Engineer: The target is dihydrofolate reductase, with this sequence: MKMIAAVGRNYEIGRGNELPWRCPSELKLFRELTTNATVVMGRKTMESLKRPLPERHNVVLTRSSGFMPNGFYPATMDDVMQLDSPVWVIGGAQIYSLFLPHVEELWLSHMGVDVPDSDAHFPRQMMRNLGFFPVLTAHTQRVTEDEPGFQQIVYRRW

The starting binder is: DLYVPVAEASDGKIESLYLSKADKKPVEVDSFTVGGRTITPDDDADEVFAFALDLDVPLAVEPRD

Computed backbone of the complex, before any changes:
Amino acid sequence: MKMIAAVGRNYEIGRGNELPWRCPSELKLFRELTTNATVVMGRKTMESLKRPLPERHNVVLTRSSGFMPNGFYPATMDDVMQLDSPVWVIGGAQIYSLFLPHVEELWLSHMGVDVPDSDAHFPRQMMRNLGFFPVLTAHTQRVTEDEPGFQQIVYRRW
Amino acid sequence: DLYVPVAEASDGKIESLYLSKADKKPVEVDSFTVGGRTITPDDDADEVFAFALDLDVPLAVEPRD
């Protein structure tokens, strides 16, 4: 089980119901890493998507028996823990906190962006308490006129 | 096996420096040199981050611990 997120300088992941930056190059890396895998998300993240992510098994963690849009698959925690690899946890904030103790490998894109009015953060204190630490710089991209710069770091526990 | 140099930032400045390797406890160091630049505590974190991006050196800059 792996986890992927993009974070601002202070581990910001959102402002309202929107991503606080625009970075097509980081979204491309996300797609390339998660294509042909299972992605696990919360209901809020599902609702922010207009449709299921293409070429992926879209799993939503929920206890609700209510309506599930076509192409999204409801799962309990026990169901998710039995999924076949590869599995990527893609958010949001509560889902990151719930699954962080269970992931082998964490992929964070550190965006060179501050979000002073952010209302959602990646659980960095839990990440550090679990012993996740950088082991690889997977991708580096400088700032341009069109996109923020970012560094994608892979974390593992000792 | 190669170590990854890690610079952790707090309050806009480099606070701590480590050499990191998978499955091993990170080793704190007083400084390291990457891409011809010596990185030390109190260096400006944004300048170190921009340096890491510009030179594509194997330097992880961890914002705030």

Analyst: Every structure and binding outcome here is a computed prediction, and none is a measurement.

Engineer: With arginine in place of Ala50 in the binder's helix, is the variant a stronger binder or a weaker one?

Analyst: A stronger one, by prediction. Neither side chain holds a steady contact with the target, though the binder's Asp54 now rests against the target's Arg142, so the benefit may be indirect. This variant becomes the parent sequence, the base for further substitutions.

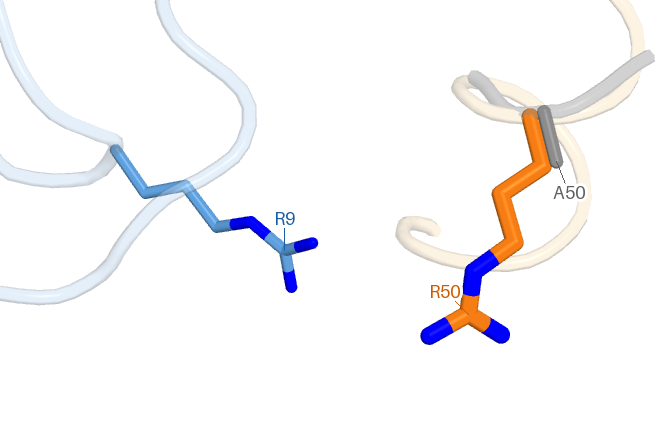
Arginine in place of Ala50 near the target's Arg9, with the old side chain gray, the new one orange and target residues blue. Each close-up shows one of several predicted models, with close polar atoms joined by dashes; a bond that most other predictions lack is treated as absent in the text.

Engineer: How does affinity change with arginine in place of Tyr18, on the binder's second strand?

Analyst: Predicted affinity falls steeply, and no reliable complex emerges. Tyr18 lies against the target's Phe133, which probably suits an aromatic ring better than a flexible, charged side chain. Tyrosine stays.

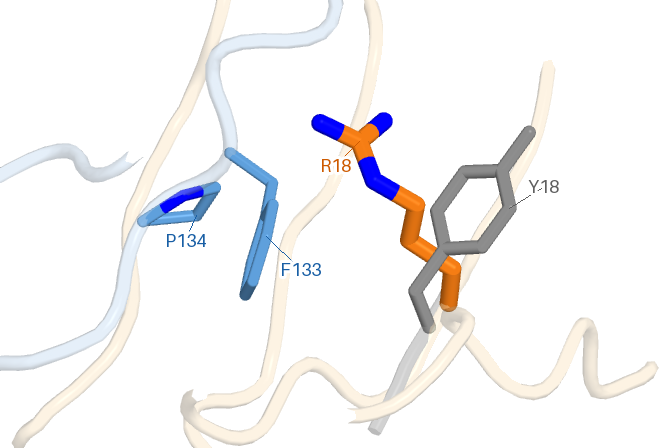
Arginine in place of Tyr18, with the target's Phe133 and Pro134.

Engineer: Does serine in place of Ala60, on the fifth strand, make the binder more or less avid?

Analyst: Far less avid, the prediction says, with no dependable binding position. Ala60 nestles against the target's Pro134 and Ile153, where a hydroxyl would plausibly shed water without finding a hydrogen-bond partner.

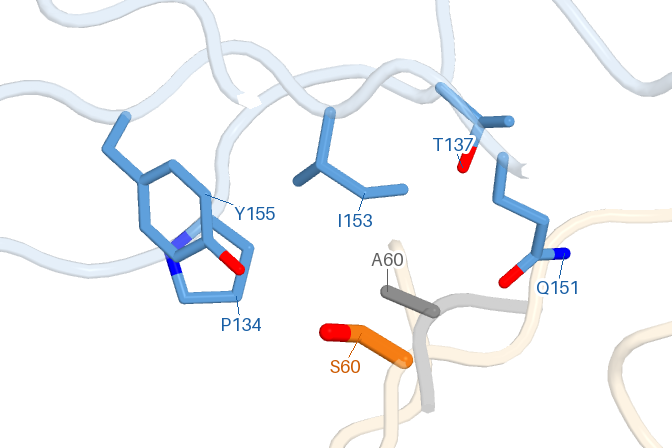
Serine in place of Ala60, with the target's Pro134, Gln151 and Ile153.

Engineer: Could valine in place of Lys24, in a binder loop, weaken the interaction?

Analyst: Yes, it is expected to. Either residue only grazes the target's Trp158. Elsewhere, the binder's Glu62 loses its hydrogen bond and packing with the target's Tyr155, while the binder's tail picks up the target's Arg124. Nothing local explains the decline.

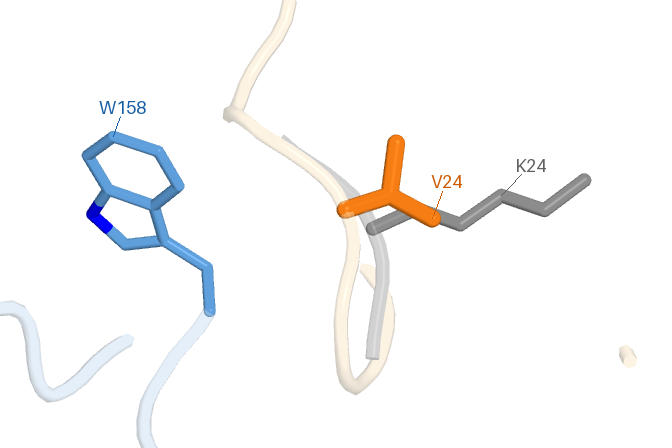
Valine in place of Lys24, with the target's Trp158.

Engineer: Is complex formation favored or disfavored by isoleucine in place of Glu62, on the fifth strand?

Analyst: Strongly favored in the prediction. Glutamate touches the target's Pro134 and hydrogen-bonds to its Tyr155. Isoleucine gives up that bond but fits against both residues and His110, suggesting that this ring-lined patch prefers nonpolar bulk to a charge. The binder's Asp23 also gains a salt bridge to the target's Arg156, and Asp56 a hydrogen bond to Thr140, while Asp54 trades its salt bridge with Arg142 for a backbone hydrogen bond. The parent sequence now carries Ile62.

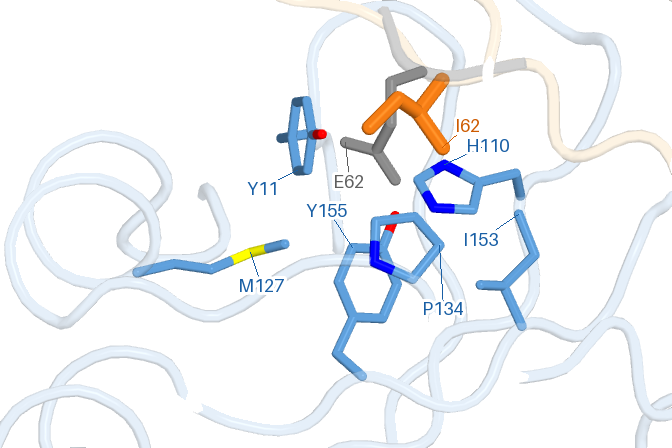
Isoleucine in place of Glu62, with the target's His110, Pro134 and Tyr155.

Engineer: Which way does binding move with arginine in place of Lys21, aspartate in place of Pro26 and proline in place of Ile62?

Analyst: Predicted binding drops sharply, leaving no trustworthy complex. Loop residue Lys21 merely brushes the target's Val135, but Pro26 lies against its Phe133 and Trp158, and Ile62 covers the patch by Tyr155. A charge beside aromatic rings or a proline in a strand could each hurt, and their effects cannot be separated.

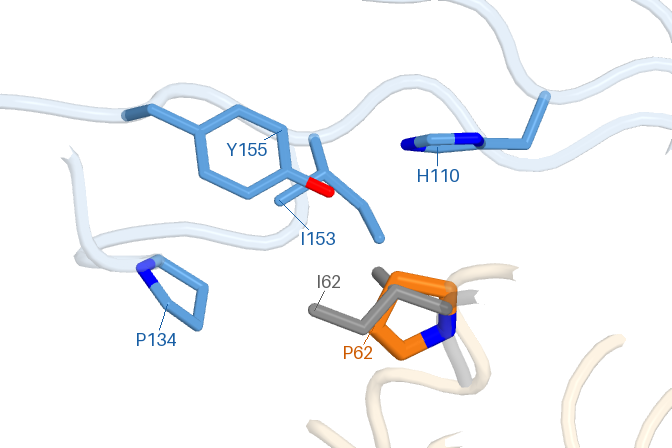
Proline in place of Ile62, with the target's His110, Pro134 and Tyr155.

Engineer: Is the binder stronger or weaker with glutamate in place of Phe49, in the helix?

Analyst: It is predicted to be much weaker. The phenylalanine ring rests on the target's Gly112, whereas glutamate forms a salt bridge with its Arg9. Meanwhile the binder's Asp46 loses its own bridge to Arg9, Leu53 leaves the target's Gln151 and Ile62 leaves Tyr155. Exchanging one bridge for another apparently cannot repay the lost packing.

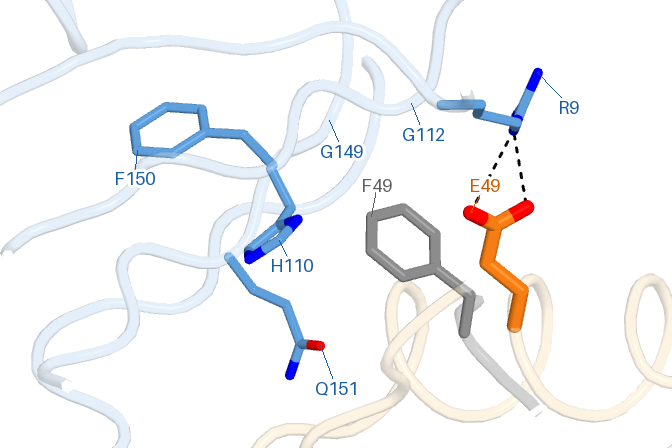
Glutamate in place of Phe49, with the target's Arg9, Gly112 and Phe150.

Engineer: What happens to affinity with isoleucine in place of Tyr18, phenylalanine in place of Lys24 and tryptophan in place of Pro26?

Analyst: Computed affinity plunges, and the binder has no convincing placement. In the parent sequence, Tyr18 and Pro26 both meet the target's Phe133, and Pro26 also meets Trp158, which Lys24 skims. The replacements are all hydrophobic, so shape may matter here as well as greasiness, but no single substitution can be blamed.

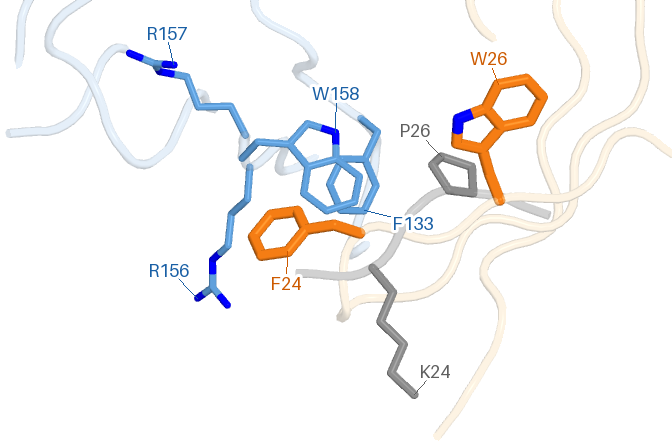
Phenylalanine in place of Lys24 and tryptophan in place of Pro26, with the target's Phe133 and Trp158.

Engineer: Would arginine in place of Pro63, on the fifth strand, bind more or less avidly?

Analyst: About equally avidly, as modelled. Both residues lean on the target's Arg9 and make a backbone hydrogen bond to its Tyr11. Arginine brings like charges together, and the binder's Ile62 slips off the target's His110, yet the preserved backbone bond may explain the tolerance. Proline stays.

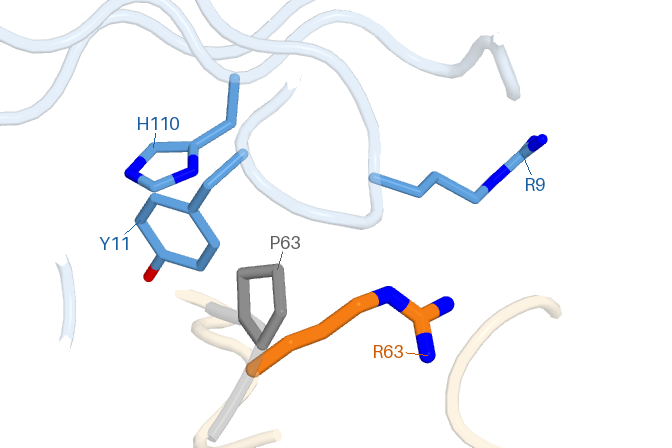
Arginine in place of Pro63, with the target's Arg9, Tyr11 and His110.

Engineer: Might alanine in place of Ile62 weaken the interaction?

Analyst: Yes, the prediction is for weaker binding. Alanine scarcely reaches the target's Pro134 and Tyr155 and misses His110. The binder's Pro63 picks up His110, but Ala60 loses Pro134. A methyl group seems too small to fill the space isoleucine occupies.

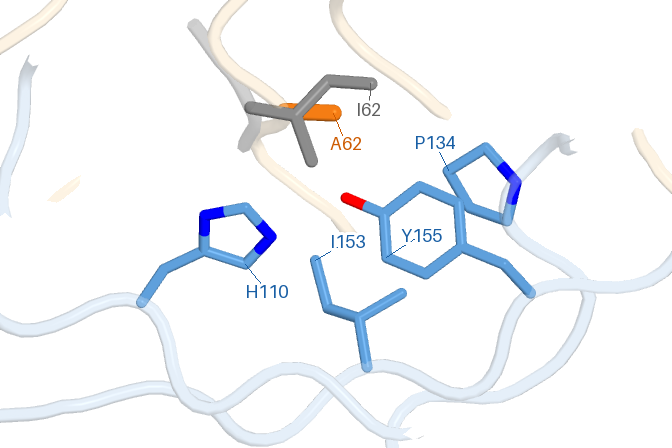
Alanine in place of Ile62, with the target's His110, Pro134 and Tyr155.

Engineer: Is the complex favored by valine in place of Ala9, arginine in place of Lys13 and asparagine in place of Leu55?

Analyst: It is predicted to be favored. These positions, on the first strand, second strand and helix respectively, have no lasting target contact before or after. The binder's Pro63 gains the target's His110, while Asp46 loses its salt bridge to Arg9. That hardly explains the improvement, and no one substitution can take credit. All three enter the parent sequence.

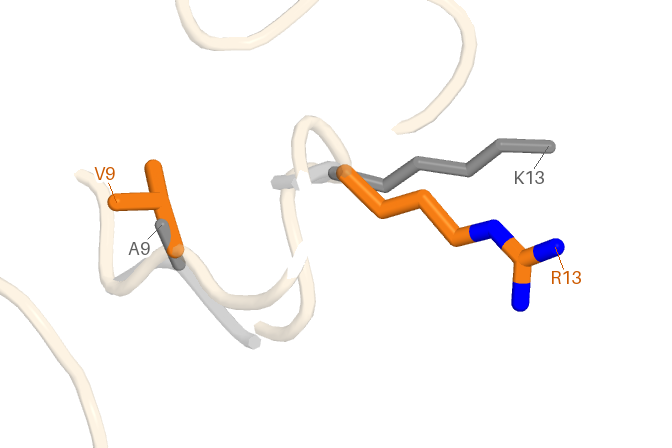
Valine in place of Ala9 and arginine in place of Lys13, with no target residue near enough to draw.

Engineer: In what direction does binding go with leucine in place of Glu8, glutamine in place of Lys21 and methionine in place of Leu53?

Analyst: Far downward, by prediction. On the first strand, position 8 swaps a salt bridge with the target's Arg128 for contact with Phe133. In the helix, methionine keeps the target's Thr140 and Gly149 but exchanges Gln141 and Gln151 for Phe150. Position 21 still only brushes Val135. The lost bridge and the altered helix fit are both plausible causes.

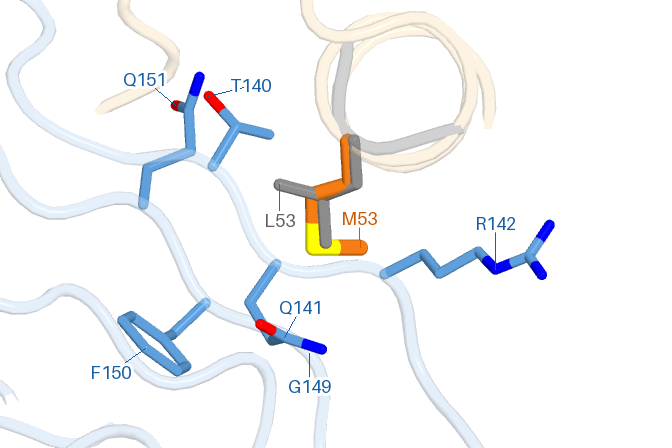
Methionine in place of Leu53, with the target's Thr140, Gly149, Phe150 and Gln151.

Engineer: Do phenylalanine in place of Val4, tyrosine in place of Asp23 and glutamate in place of Asp65 give a stronger or weaker binder?

Analyst: A weaker one is expected. On the first strand, phenylalanine extends valine's contact with the target's Val135 to Pro134, Leu136 and Thr137. However, Tyr23 replaces a salt bridge to the target's Arg156 with a hydrogen bond and packing, and Glu65, at the tail, loses the bridge to Arg128. The lost charge pairs may outweigh the wider contact.

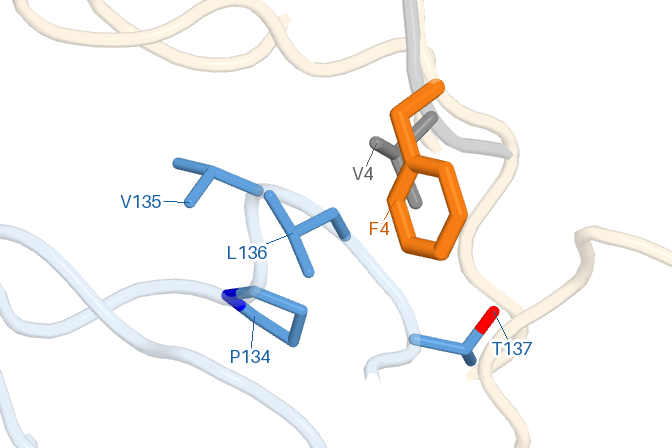
Phenylalanine in place of Val4, with the target's Pro134, Val135, Leu136 and Thr137.

Engineer: Describe the effect on affinity of threonine in place of Ser20, arginine in place of Ala22 and valine in place of Ile62.

Analyst: Predicted affinity falls a long way. On the second strand, threonine keeps the hydrogen bond to the backbone of the target's Pro134 but loses Phe133, as does the binder's Val6. Loop position 22 leaves the target's Val135 and puts a positive charge beside its Arg156. Val62 retains only Tyr155. Repulsion and thinner packing could both contribute.

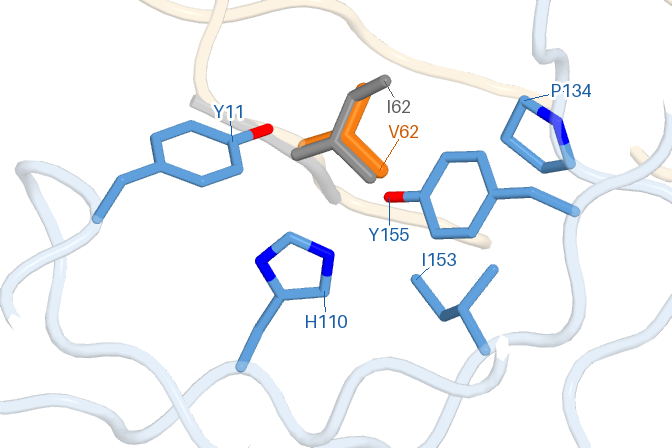
Valine in place of Ile62, with the target's His110, Pro134 and Tyr155.

Engineer: Is binding more or less avid with arginine in place of Lys24 and asparagine in place of both Asp54 and Asp56?

Analyst: Much less avid in the prediction. Their own contacts hardly change: position 24 skims the target's Trp158, 54 skims Arg142 and 56 hydrogen-bonds to Thr140. Elsewhere, the binder's Val6 and Ser20 lose the target's Phe133, and Arg50 loses a contact it has acquired with Val143. Removing negative charge near an arginine-rich surface may be costly, though that is not isolated here.

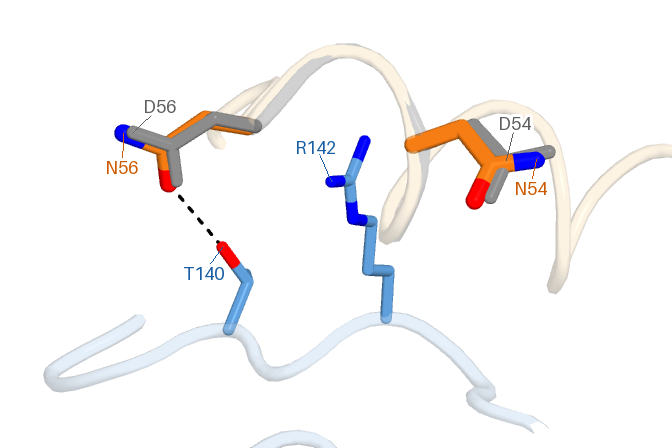
Asparagine in place of Asp54 and Asp56, with the target's Thr140 and Arg142.

Engineer: Could proline in place of Val4, asparagine in place of Lys24 and lysine in place of Arg64 weaken the interaction?

Analyst: Unlikely; predicted binding stays similar. Proline adds the target's Leu136 and Thr137 to Val135, Asn24 still grazes Trp158, and Lys64 makes backbone hydrogen bonds to Arg124 as well as Arg128. The binder's Ser20 loses its hydrogen bond and Ala22 leaves Val135, so gains and losses may cancel. The parent sequence is unchanged.

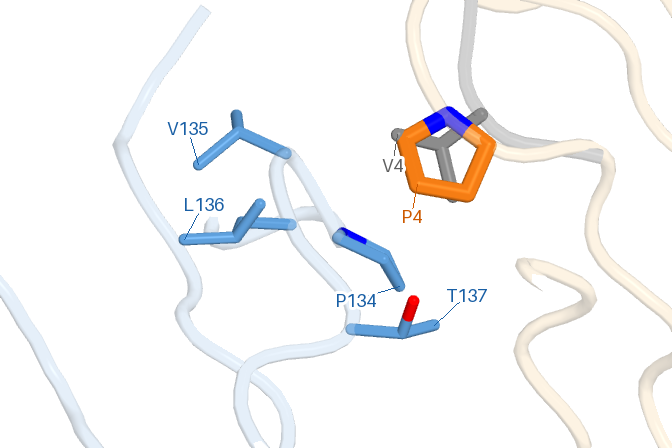
Proline in place of Val4, with the target's Val135, Leu136 and Thr137.

Engineer: Does leucine in place of Ala60 favor or disfavor the complex?

Analyst: It heavily disfavors the modelled complex. Leucine keeps the target's Pro134 and Ile153 and reaches His110, but the binder's Val6 and Ser20 come off Phe133, and Arg50 off Val143. The extra bulk may shift the whole binder. Together with serine, this suggests that position 60 needs to be both small and nonpolar.

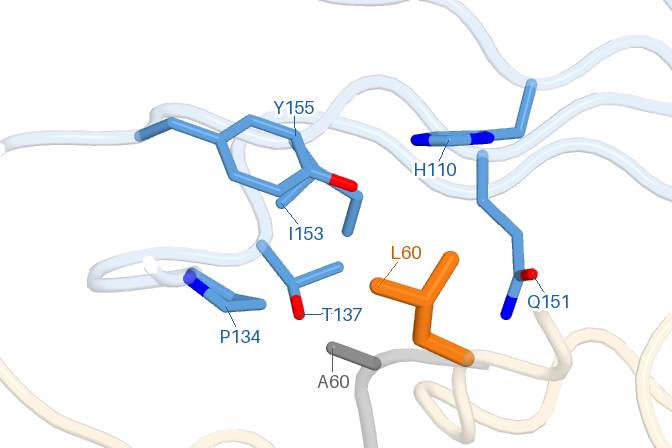
Leucine in place of Ala60, with the target's His110, Pro134 and Ile153.

Engineer: Where does methionine in place of Val6, on the first strand, move binding?

Analyst: Steeply downward, according to the prediction. Valine touches the target's Phe133 and Pro134, methionine only Pro134. The binder's Ser20 also loses Phe133, and Asp56 its hydrogen bond to Thr140. A compact, branched side chain probably fits here better than a long, flexible one.

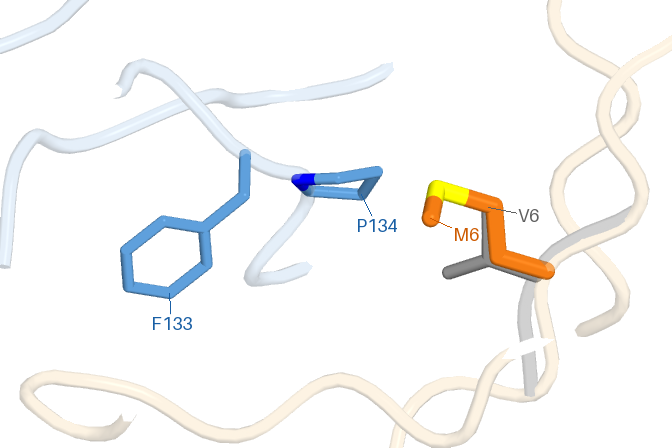
Methionine in place of Val6, with the target's Phe133 and Pro134.

Engineer: Is the variant with leucine in place of Pro58, in the loop after the helix, stronger or weaker?

Analyst: Far weaker, as computed. Both residues make only glancing contact with the target's Thr137. The binder's Pro63 loses His110 and Asp46 regains its bridge to Arg9, which explains little. Proline's rigidity may help position the following strand.

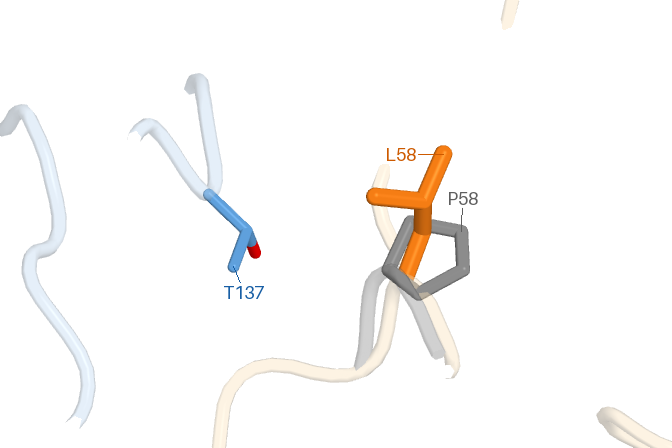
Leucine in place of Pro58, with the target's Thr137.

Engineer: Which design comes out best overall?

Analyst: The one carrying Val9, Arg13, Arg50, Asn55 and Ile62. It is predicted to bind far better than the starting binder, with a confidently modelled interface. Its sequence is: DLYVPVAEVSDGRIESLYLSKADKKPVEVDSFTVGGRTITPDDDADEVFRFALDNDVPLAVIPRD

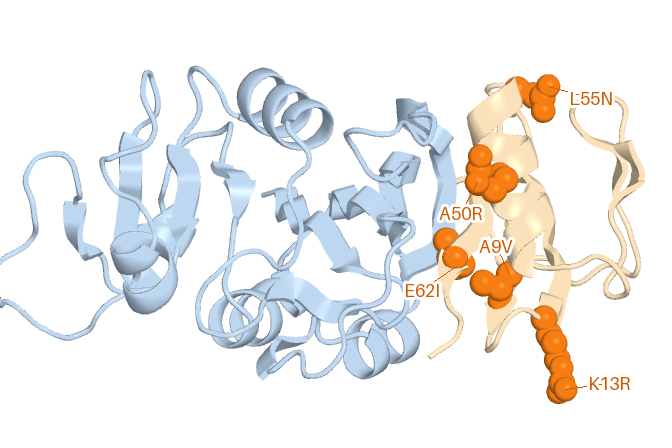
The final complex, with the target pale blue, the binder pale orange and side chains that differ from the start as orange spheres.

Engineer: What does this target want from a binder?

Analyst: The predictions favor closely fitted nonpolar contact around the target's Phe133, Pro134, Ile153 and Tyr155. On the binder, that means compact Val6, aromatic Tyr18, small Ala60 and, at 62, a hydrophobic side chain with isoleucine's reach. They also favor keeping Phe49 against the target's Gly112 and proline at 58, while backbone hydrogen bonds from binder positions 59 and 61 hold the target's Gln151.

Grouped substitutions give less certain support for Pro26, Leu53 and acidic residues at 8, 23 and 65, which pair with the target's Arg128 and Arg156. Position 63 tolerates arginine. The predictions argue against charge at 18 or 49, polarity or bulk at 60, a longer side chain at 6 and shrinking 62. A new contact is a poor bargain when it disturbs the existing fit.